The target is an ACB domain-containing protein from Aphanomyces.

Target sequence: MPPLEKDAFEEVVASHLSGWTPATTPSNADKLKLYALFKQGTVGDNKSSRPGVFDVAGRAKWDAWASKKGLTKQAAQEAYVAEIARQKSVYKSKL

Starting antibody Fv, numbered sequentially along each chain: VH: EVKLVESGGGLVKPGGSLKLSCAASGFTSSAYISSWVRQTADKRLEWVASILSSGIINYSGSVKGRFTISRDIARNILYLQMSSLRSEDTAMYYCARTRVVSGGESYWGQGTLVTVSA VL: DVVVTQTPLSLPVSLGDQASISCRSSQSLLNIYDINLLEWYLQKPGQSPKLLIYKASNRASGVPDRFSGSGSGTDFTLKISRVEAEDLGVYYCFQSLHLPWTFGGGTKLEIK

Structure prediction before any mutation:
């Protein structure tokens, strides 16, 4: 059995951003999970300054990314690919 | 170490066909977006087509329906079958492998010249 | 199609000068993850394009730190802090967010 393709992240990002429209709106928590895994998988641990208290959305994104501290870029990328597949199953696709 | 080599360019009449090849060597990962990009004599660059490692394909509007991107995974070769060629398809054709979201990699060959002239 | 406009078309410099090249996109290049999918390439005479900057501000491996990219959304800048002879050639920006993917028209960096 050939080894599974380990570097699916780039292709999933390209196809997801260009093509998937959920049939129902994903929850904010699920959107933040994708955001966090994407940032951890592309940048690594969050070393940026936390946004000011009036930037509620920015703080939510920052906190979600920070919660992934310690995941390697590869592990976060694999988790992102799995999470996209889970969300496509839960939220389906608009044709 | 990594190398991309295009071939198959040449002189062809309008309405003709050519098949371009791009041989890849030295790559240790298959997780790249493979693309054809062309450069006209005025030095403008135009993205032509891409194929993802998953097999998802996209074409520019200028070539859709006339060009087919394909690959031989085992031999590590990317192809561009060009049909119904026009004078505006005259260009240097580059193949490229890119991974610019998860990393900062973009590899290009030296190009193969396609001239479409009566 | 997303239009990416580079200015200037030609940029004459003296060696050691700072150079600045602008790239403006007709649509935002910021994706839903707050990543700008904007690249800068240099094509030296007789060569294929080579990646300098990806995701607007990240230097590719082996690119000297005198190259810096900045900007977000629709407006982007490439700066060269001290131009050297090997920096001469044509610079292109490229967007890879919106299909079809598009290049800027190029900026020729040349000696005064």

All structures and binding outcomes here are computed predictions, and none has been measured.

## Heavy-chain S30N

What does heavy-chain S30N do in CDR-H1, where the serine has no lasting contact with the target? Predicted binding is about the same. The asparagine finds no partner either, so the baseline, the best design so far, remains the starting antibody.

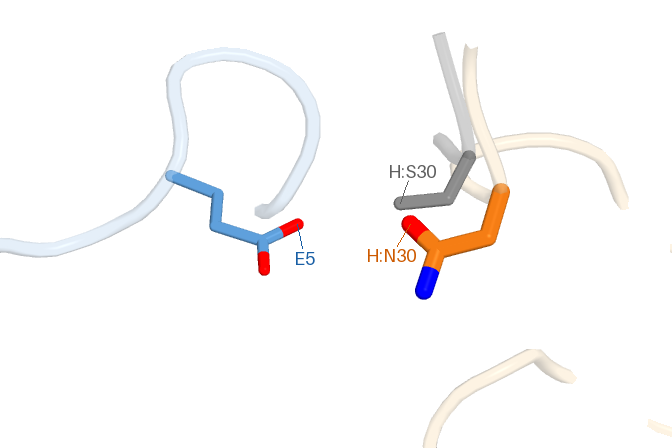
Heavy-chain S30N is shown near target E5, with the old side chain gray, the new one orange and target residues blue. The close-ups each come from a single predicted structure, whose polar contacts are dashed; only those that persist from model to model count as bonds in the text.

## Heavy-chain S30T

What if the same unengaged serine gains a methyl group, through heavy-chain S30T? Again predicted binding hardly moves, and the baseline stays. Threonine only grazes target D7, suggesting that this position is peripheral.

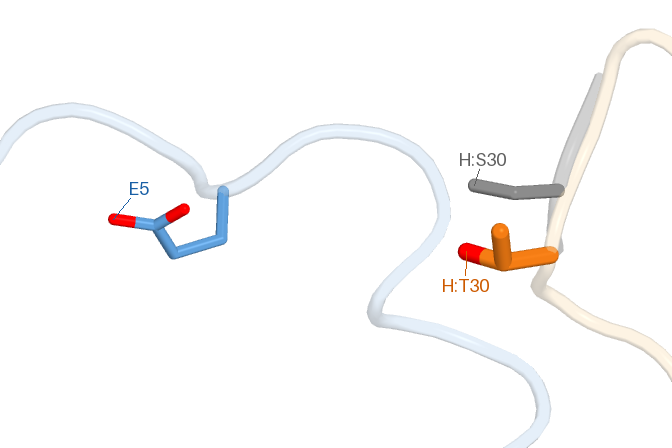
Heavy-chain S30T is shown near target E5.

## Light-chain L99H

The CDR-L3 leucine just brushes target S18, so what follows from light-chain L99H? Predicted binding is stronger, and this variant becomes the baseline. Histidine makes no lasting contact. Elsewhere, light-chain Y33 gains packing against target L17, while heavy-chain V100 and V101 lose backbone hydrogen bonds to target E10 and heavy-chain S102 leaves target F9. A polar residue may suit this edge better, but the contacts do not explain the gain.

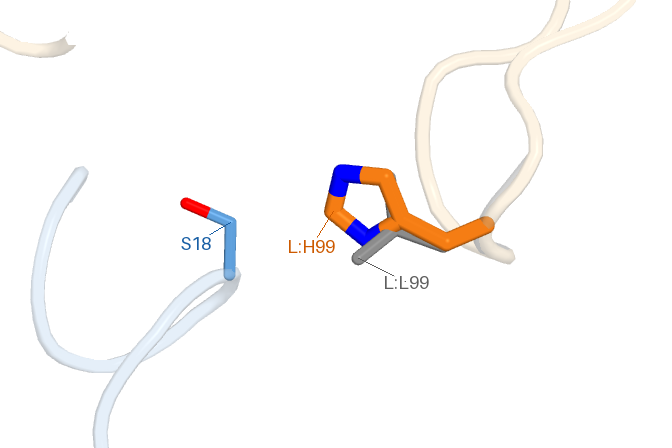
Light-chain L99H is shown by target S18, with the old binder laid onto the new pose.

## Heavy-chain I56V and light-chain D34N

Heavy-chain I56 in CDR-H2 rests against target S15. Light-chain D34 in CDR-L1 packs against and hydrogen-bonds to target Y35, and forms a salt bridge with target K61. How do heavy-chain I56V and light-chain D34N fare together? Predicted binding is much weaker, and both are dropped. The variant cannot be placed reliably on the target. Losing the charge opposite the lysine is a plausible cause, though the shorter valine may contribute.

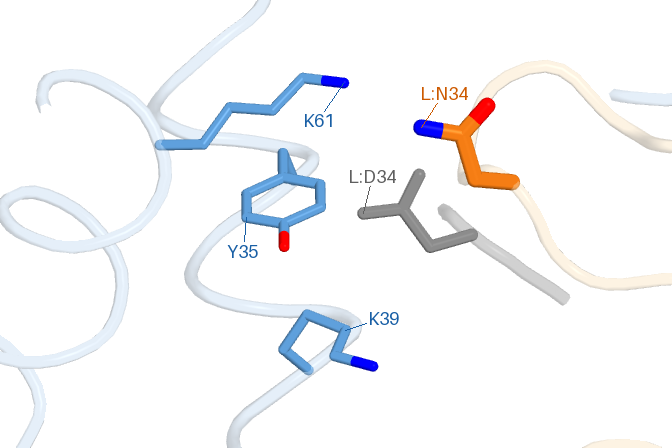
Light-chain D34N is shown with target Y35, K39 and K61.

## Light-chain Y33D

What happens with light-chain Y33D, when the CDR-L1 tyrosine lies against target H16, L17, L34, Y35, F38 and Y80 and hydrogen-bonds to that Y80? The result is far weaker predicted binding, so tyrosine stays. No convincing bound arrangement emerges. Aspartate is probably too small to fill this largely hydrophobic pocket, and its charge would be costly to bury.

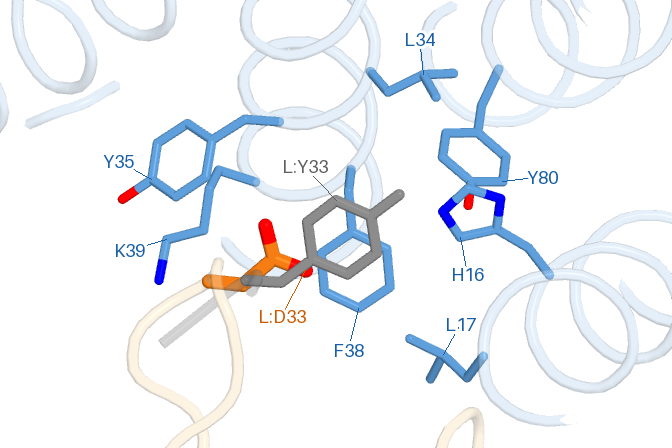
Light-chain Y33D is laid onto the earlier pose among target H16, L17, L34, Y35, F38 and Y80.

## Heavy-chain L52V and G103N

Heavy-chain L52 in CDR-H2 sits against target A14, and heavy-chain G103 in CDR-H3 skims target E10. Do L52V and G103N change anything? Predicted binding holds level, and neither is kept. Valine grazes target A14 and S18, asparagine still skims target E10, and heavy-chain A31 picks up packing with target E11. A smaller hydrophobic residue seems adequate at heavy-chain 52.

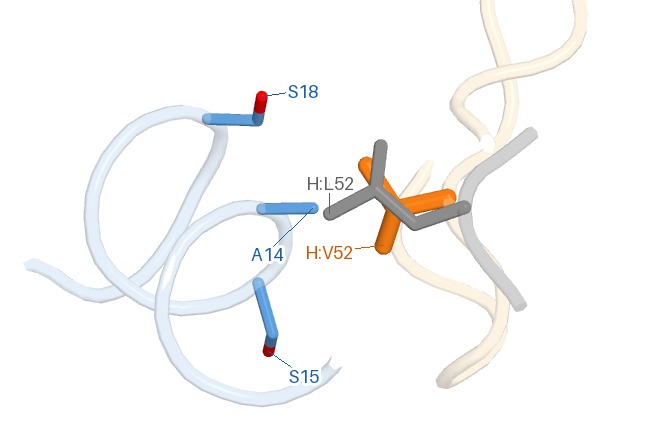
Heavy-chain L52V is shown with target A14, S15 and S18.

## Heavy-chain S102Q

In CDR-H3, heavy-chain S102 hydrogen-bonds to target E10 through both backbone and side chain. What does lengthening it with S102Q do? It makes predicted binding stronger, and the edit joins the baseline. Glutamine hydrogen-bonds to target Q77 and the backbone of target K6, and lies against target F9. Heavy-chain V101 also regains its backbone bond to target E10. The longer polar side chain likely reaches partners that serine cannot.

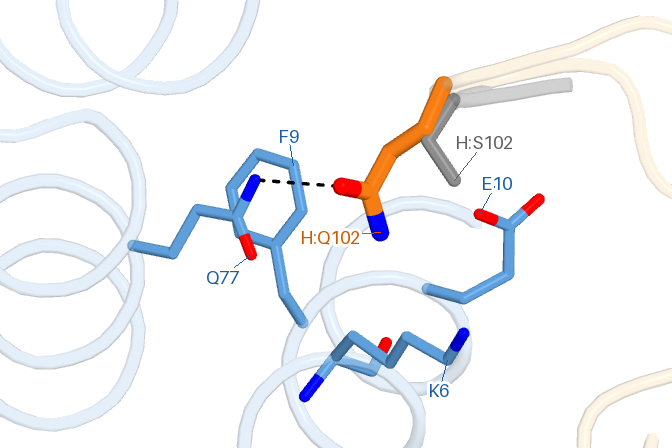
Heavy-chain S102Q is shown with target K6, F9, E10 and Q77.

## Light-chain I32L and D34Q

Light-chain I32 lightly touches target H16, L17, Y35 and K61, while light-chain D34 bonds to that tyrosine and lysine. What comes of I32L with D34Q? Predicted binding is much weaker, and the baseline stands. The model finds no dependable placement. As with D34N, the salt bridge becomes impossible, which points toward the charge, though neither replacement is tested alone.

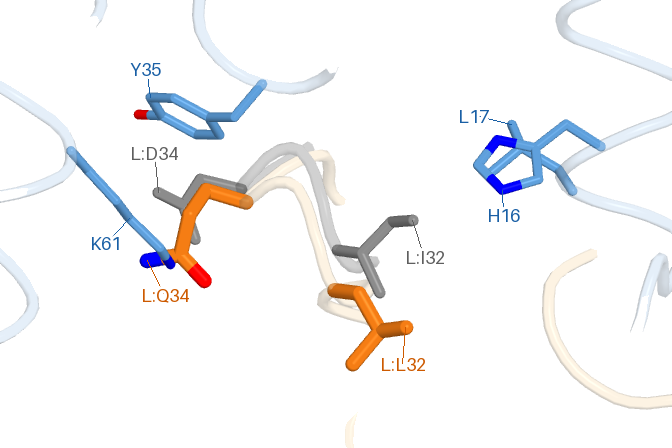
Light-chain I32L and D34Q are laid onto the earlier pose beside target H16, L17, Y35 and K61.

## Light-chain I32E and L37N

Besides the loosely engaged light-chain I32, CDR-L1 holds L37, which just reaches target L17. What if both turn polar, through I32E and L37N? Stronger predicted binding follows, and both are carried forward. Glutamate hydrogen-bonds to target H16 and packs against target L17, while asparagine has no steady partner. Light-chain Y33 loses a hydrogen bond to target H16, and heavy-chain V101 leaves target F38. The glutamate's bond may help, but the two edits' effects cannot be separated.

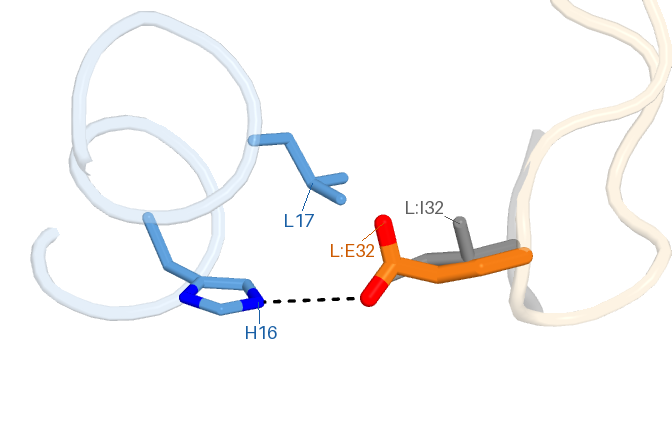
Light-chain I32E is shown with target H16 and L17.

## Heavy-chain L52D and Q102S

Heavy-chain L52 covers target A14, and heavy-chain Q102 lies against target F9 while bonding to target Q77. Where do L52D and Q102S lead? They give much weaker predicted binding and are discarded. Aspartate only brushes target A14, S15 and S18, and serine returns to target E10. That glutamate loses packing from heavy-chain A31 and a backbone bond from heavy-chain V100. Undoing the earlier glutamine gain probably costs something, and a charge beside the alanine may cost more.

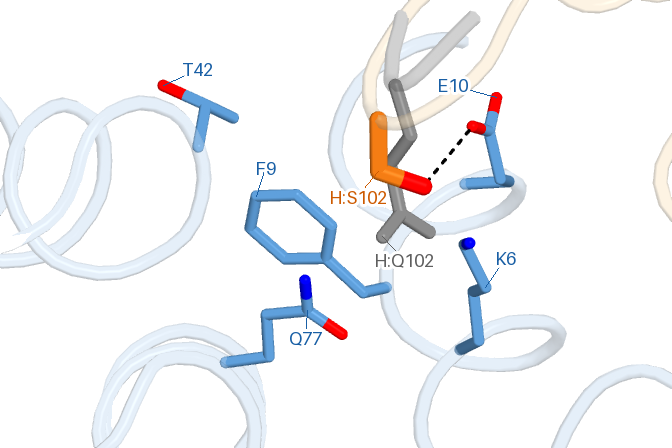
Heavy-chain Q102S is shown with target K6, F9, E10, T42 and Q77.

## Heavy-chain N58H and V101I

Heavy-chain N58 in CDR-H2 grazes target S18. Heavy-chain V101 in CDR-H3 nestles against target F9, E10 and V13, with a backbone bond to the glutamate. What do the larger residues of N58H and V101I bring? Predicted binding is stronger, making this variant the baseline. Histidine still only grazes target S18. Isoleucine keeps the backbone bond and trades target F9 for F38. Either edit could be responsible, and the contacts do not settle which.

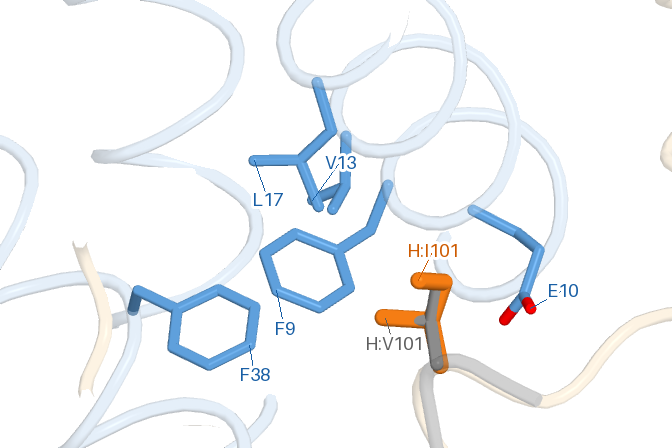
Heavy-chain V101I is shown with target F9, E10, V13, L17 and F38.

## Heavy-chain I101R and light-chain Y33F

Heavy-chain I101 touches target E10, V13 and F38, and light-chain Y33 fills its pocket, here hydrogen-bonding to target H16 and Y80. How does heavy-chain I101R fare with light-chain Y33F? Predicted binding is far weaker, so neither survives. Arginine lies against target V13 and L17 and loses the backbone bond to target E10. Phenylalanine keeps the ring's packing but cannot make the hydroxyl's bonds, and light-chain E32 loses its hold on target H16 and L17. Both a charge on a hydrophobic patch and the missing hydroxyl could be to blame.

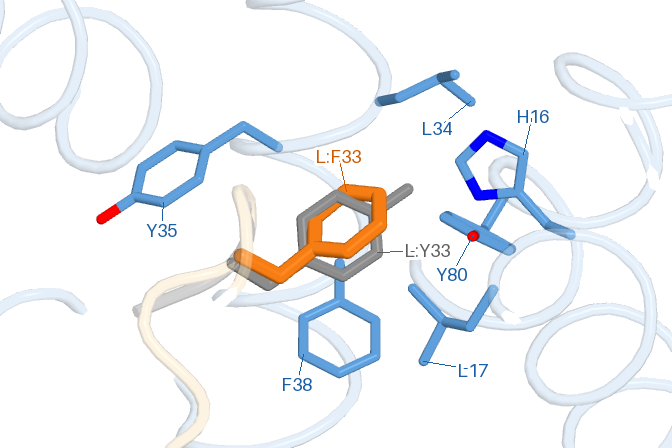
Light-chain Y33F is shown among target H16, L17, L34, Y35, F38 and Y80.

## Heavy-chain L52V and V100F

With heavy-chain L52 against target A14 and heavy-chain V100 in CDR-H3 skimming target E10, what is the effect of L52V and V100F? Predicted binding is essentially unchanged, as is the baseline. Valine still covers target A14, and phenylalanine only skims target E10, so its ring apparently finds little to use. Heavy-chain S54 gains a hydrogen bond to target S15, while light-chain Y33 loses packing with target H16.

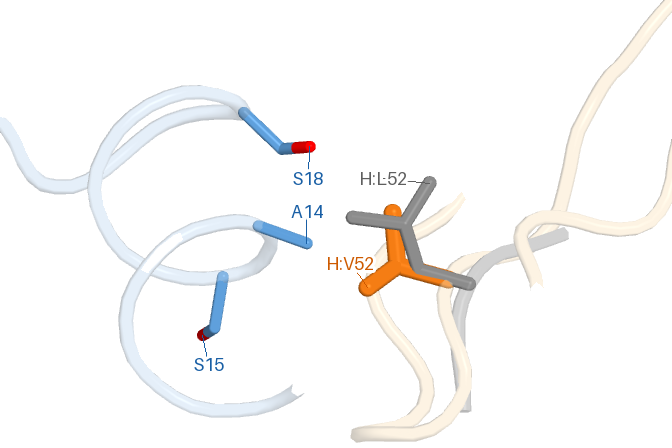
Heavy-chain L52V is shown beside target A14, S15 and S18.

## Heavy-chain I101V and G104E

Heavy-chain I101 lies against target E10, V13 and F38, whereas nearby G104 has no lasting contact. What happens when I101V restores valine and G104E adds a charge? The variant has stronger predicted binding and becomes the baseline. Valine returns to target F9, E10 and V13, and heavy-chain V100 now meets target A14. Heavy-chain Q102 loses target F9 and Q77, and light-chain Y33 loses packing with target H16. The new glutamate has no steady partner. It might help shape the loop, but the contacts leave the gain unexplained.

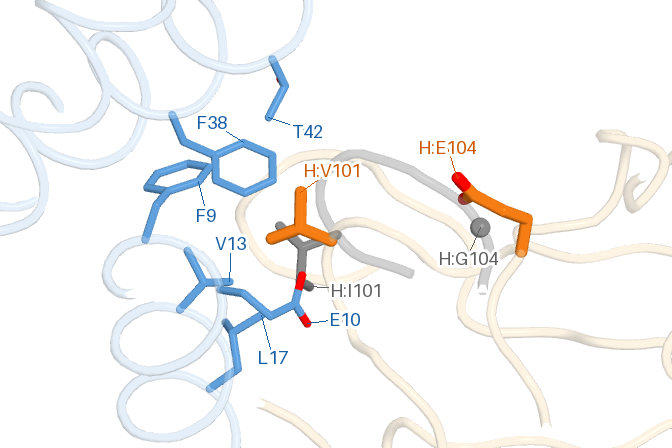
Heavy-chain I101V and G104E are shown with target F9, E10, V13, L17, F38 and T42.

## Light-chain H99Q

Does light-chain H99Q matter, given that histidine here only brushes target S18? Predicted binding stays about level, and histidine is retained. Glutamine has no lasting contact, and heavy-chain H58 loses its packing against target S18. Either polar residue seems to serve at this edge.

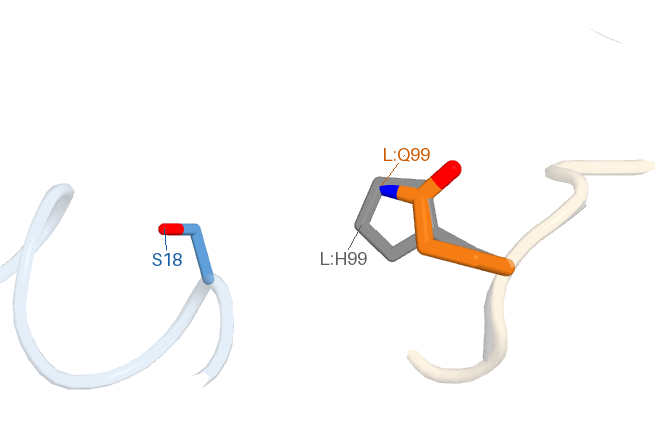
Light-chain H99Q is shown near target S18.

## Heavy-chain E105D and light-chain S96G

Neither heavy-chain E105 in CDR-H3 nor light-chain S96 in CDR-L3 holds on to the target. What do heavy-chain E105D and light-chain S96G change? There is no clear shift in predicted binding, and neither is adopted. The shorter residues also lack steady contacts, which likely explains the tolerance.

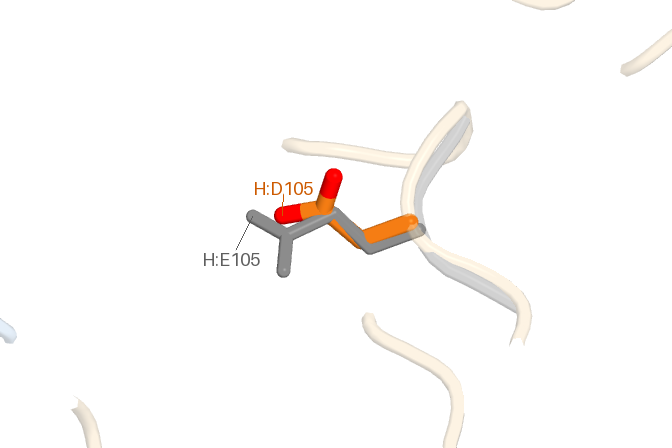
Heavy-chain E105D is shown, with no target residue close enough to draw.

## Heavy-chain S54A and V101T

Heavy-chain S54 in CDR-H2 grazes target S15, and heavy-chain V101 sits against target F9, E10 and V13. What if S54A removes a hydroxyl while V101T adds one? Predicted binding is weaker, and the baseline is kept. Alanine packs against target E11, and threonine preserves valine's contacts while adding a hydrogen bond to target E10. However, heavy-chain H58 leaves target S18, and heavy-chain Q102 loses its backbone bond to target E10. A hydroxyl may be poorly suited to this partly hydrophobic patch, though the alanine could share the blame.

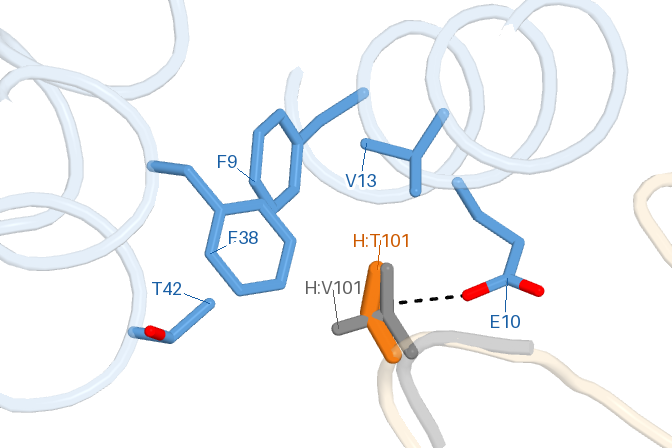
Heavy-chain V101T is shown with target F9, E10, V13, F38 and T42.

## The resulting design

The best design carries heavy-chain N58H, S102Q and G104E and light-chain I32E, L37N and L99H. Its predicted binding is far stronger than the starting antibody's, and its interface is modelled with confidence.

Final sequence: VH: EVKLVESGGGLVKPGGSLKLSCAASGFTSSAYISSWVRQTADKRLEWVASILSSGIIHYSGSVKGRFTISRDIARNILYLQMSSLRSEDTAMYYCARTRVVQGEESYWGQGTLVTVSA VL: DVVVTQTPLSLPVSLGDQASISCRSSQSLLNEYDINNLEWYLQKPGQSPKLLIYKASNRASGVPDRFSGSGSGTDFTLKISRVEAEDLGVYYCFQSLHHPWTFGGGTKLEIK

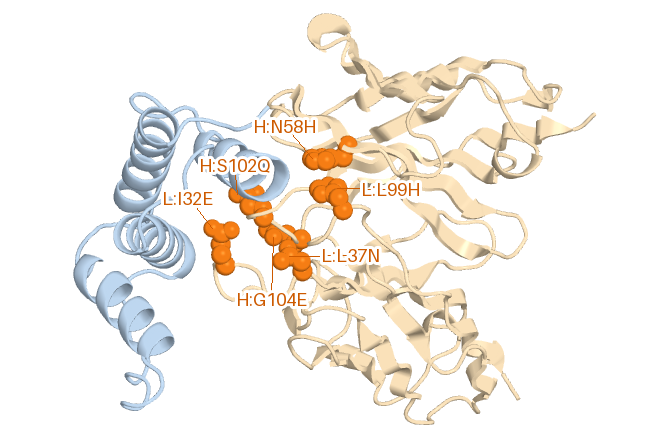
The final complex is shown with the target pale blue, the binder pale orange and side chains that differ from the start as orange spheres.

## What this target wants

In CDR-L1, the predictions favor tyrosine at light-chain 33, filling the pocket of target L17, L34, Y35, F38 and Y80. They also favor aspartate at light-chain 34, facing target Y35 and K61, and glutamate at light-chain 32, bonding to target H16.

In CDR-H3, they favor valine or isoleucine at heavy-chain 101 against target V13, glutamine over serine at 102, and backbone hydrogen bonds to target E10. Heavy-chain R99 forms a salt bridge with target D7, though it is never varied. Heavy-chain 52 takes leucine or valine over target A14, and the peripheral light-chain 99 does better with a polar residue than with leucine.

The clearest thing to avoid is a small charged residue at light-chain 33. On the less certain evidence of paired edits, the predictions also disfavor removing that tyrosine's hydroxyl, neutralizing light-chain D34, putting a polar or charged residue at heavy-chain 101, and placing an acid at heavy-chain 52.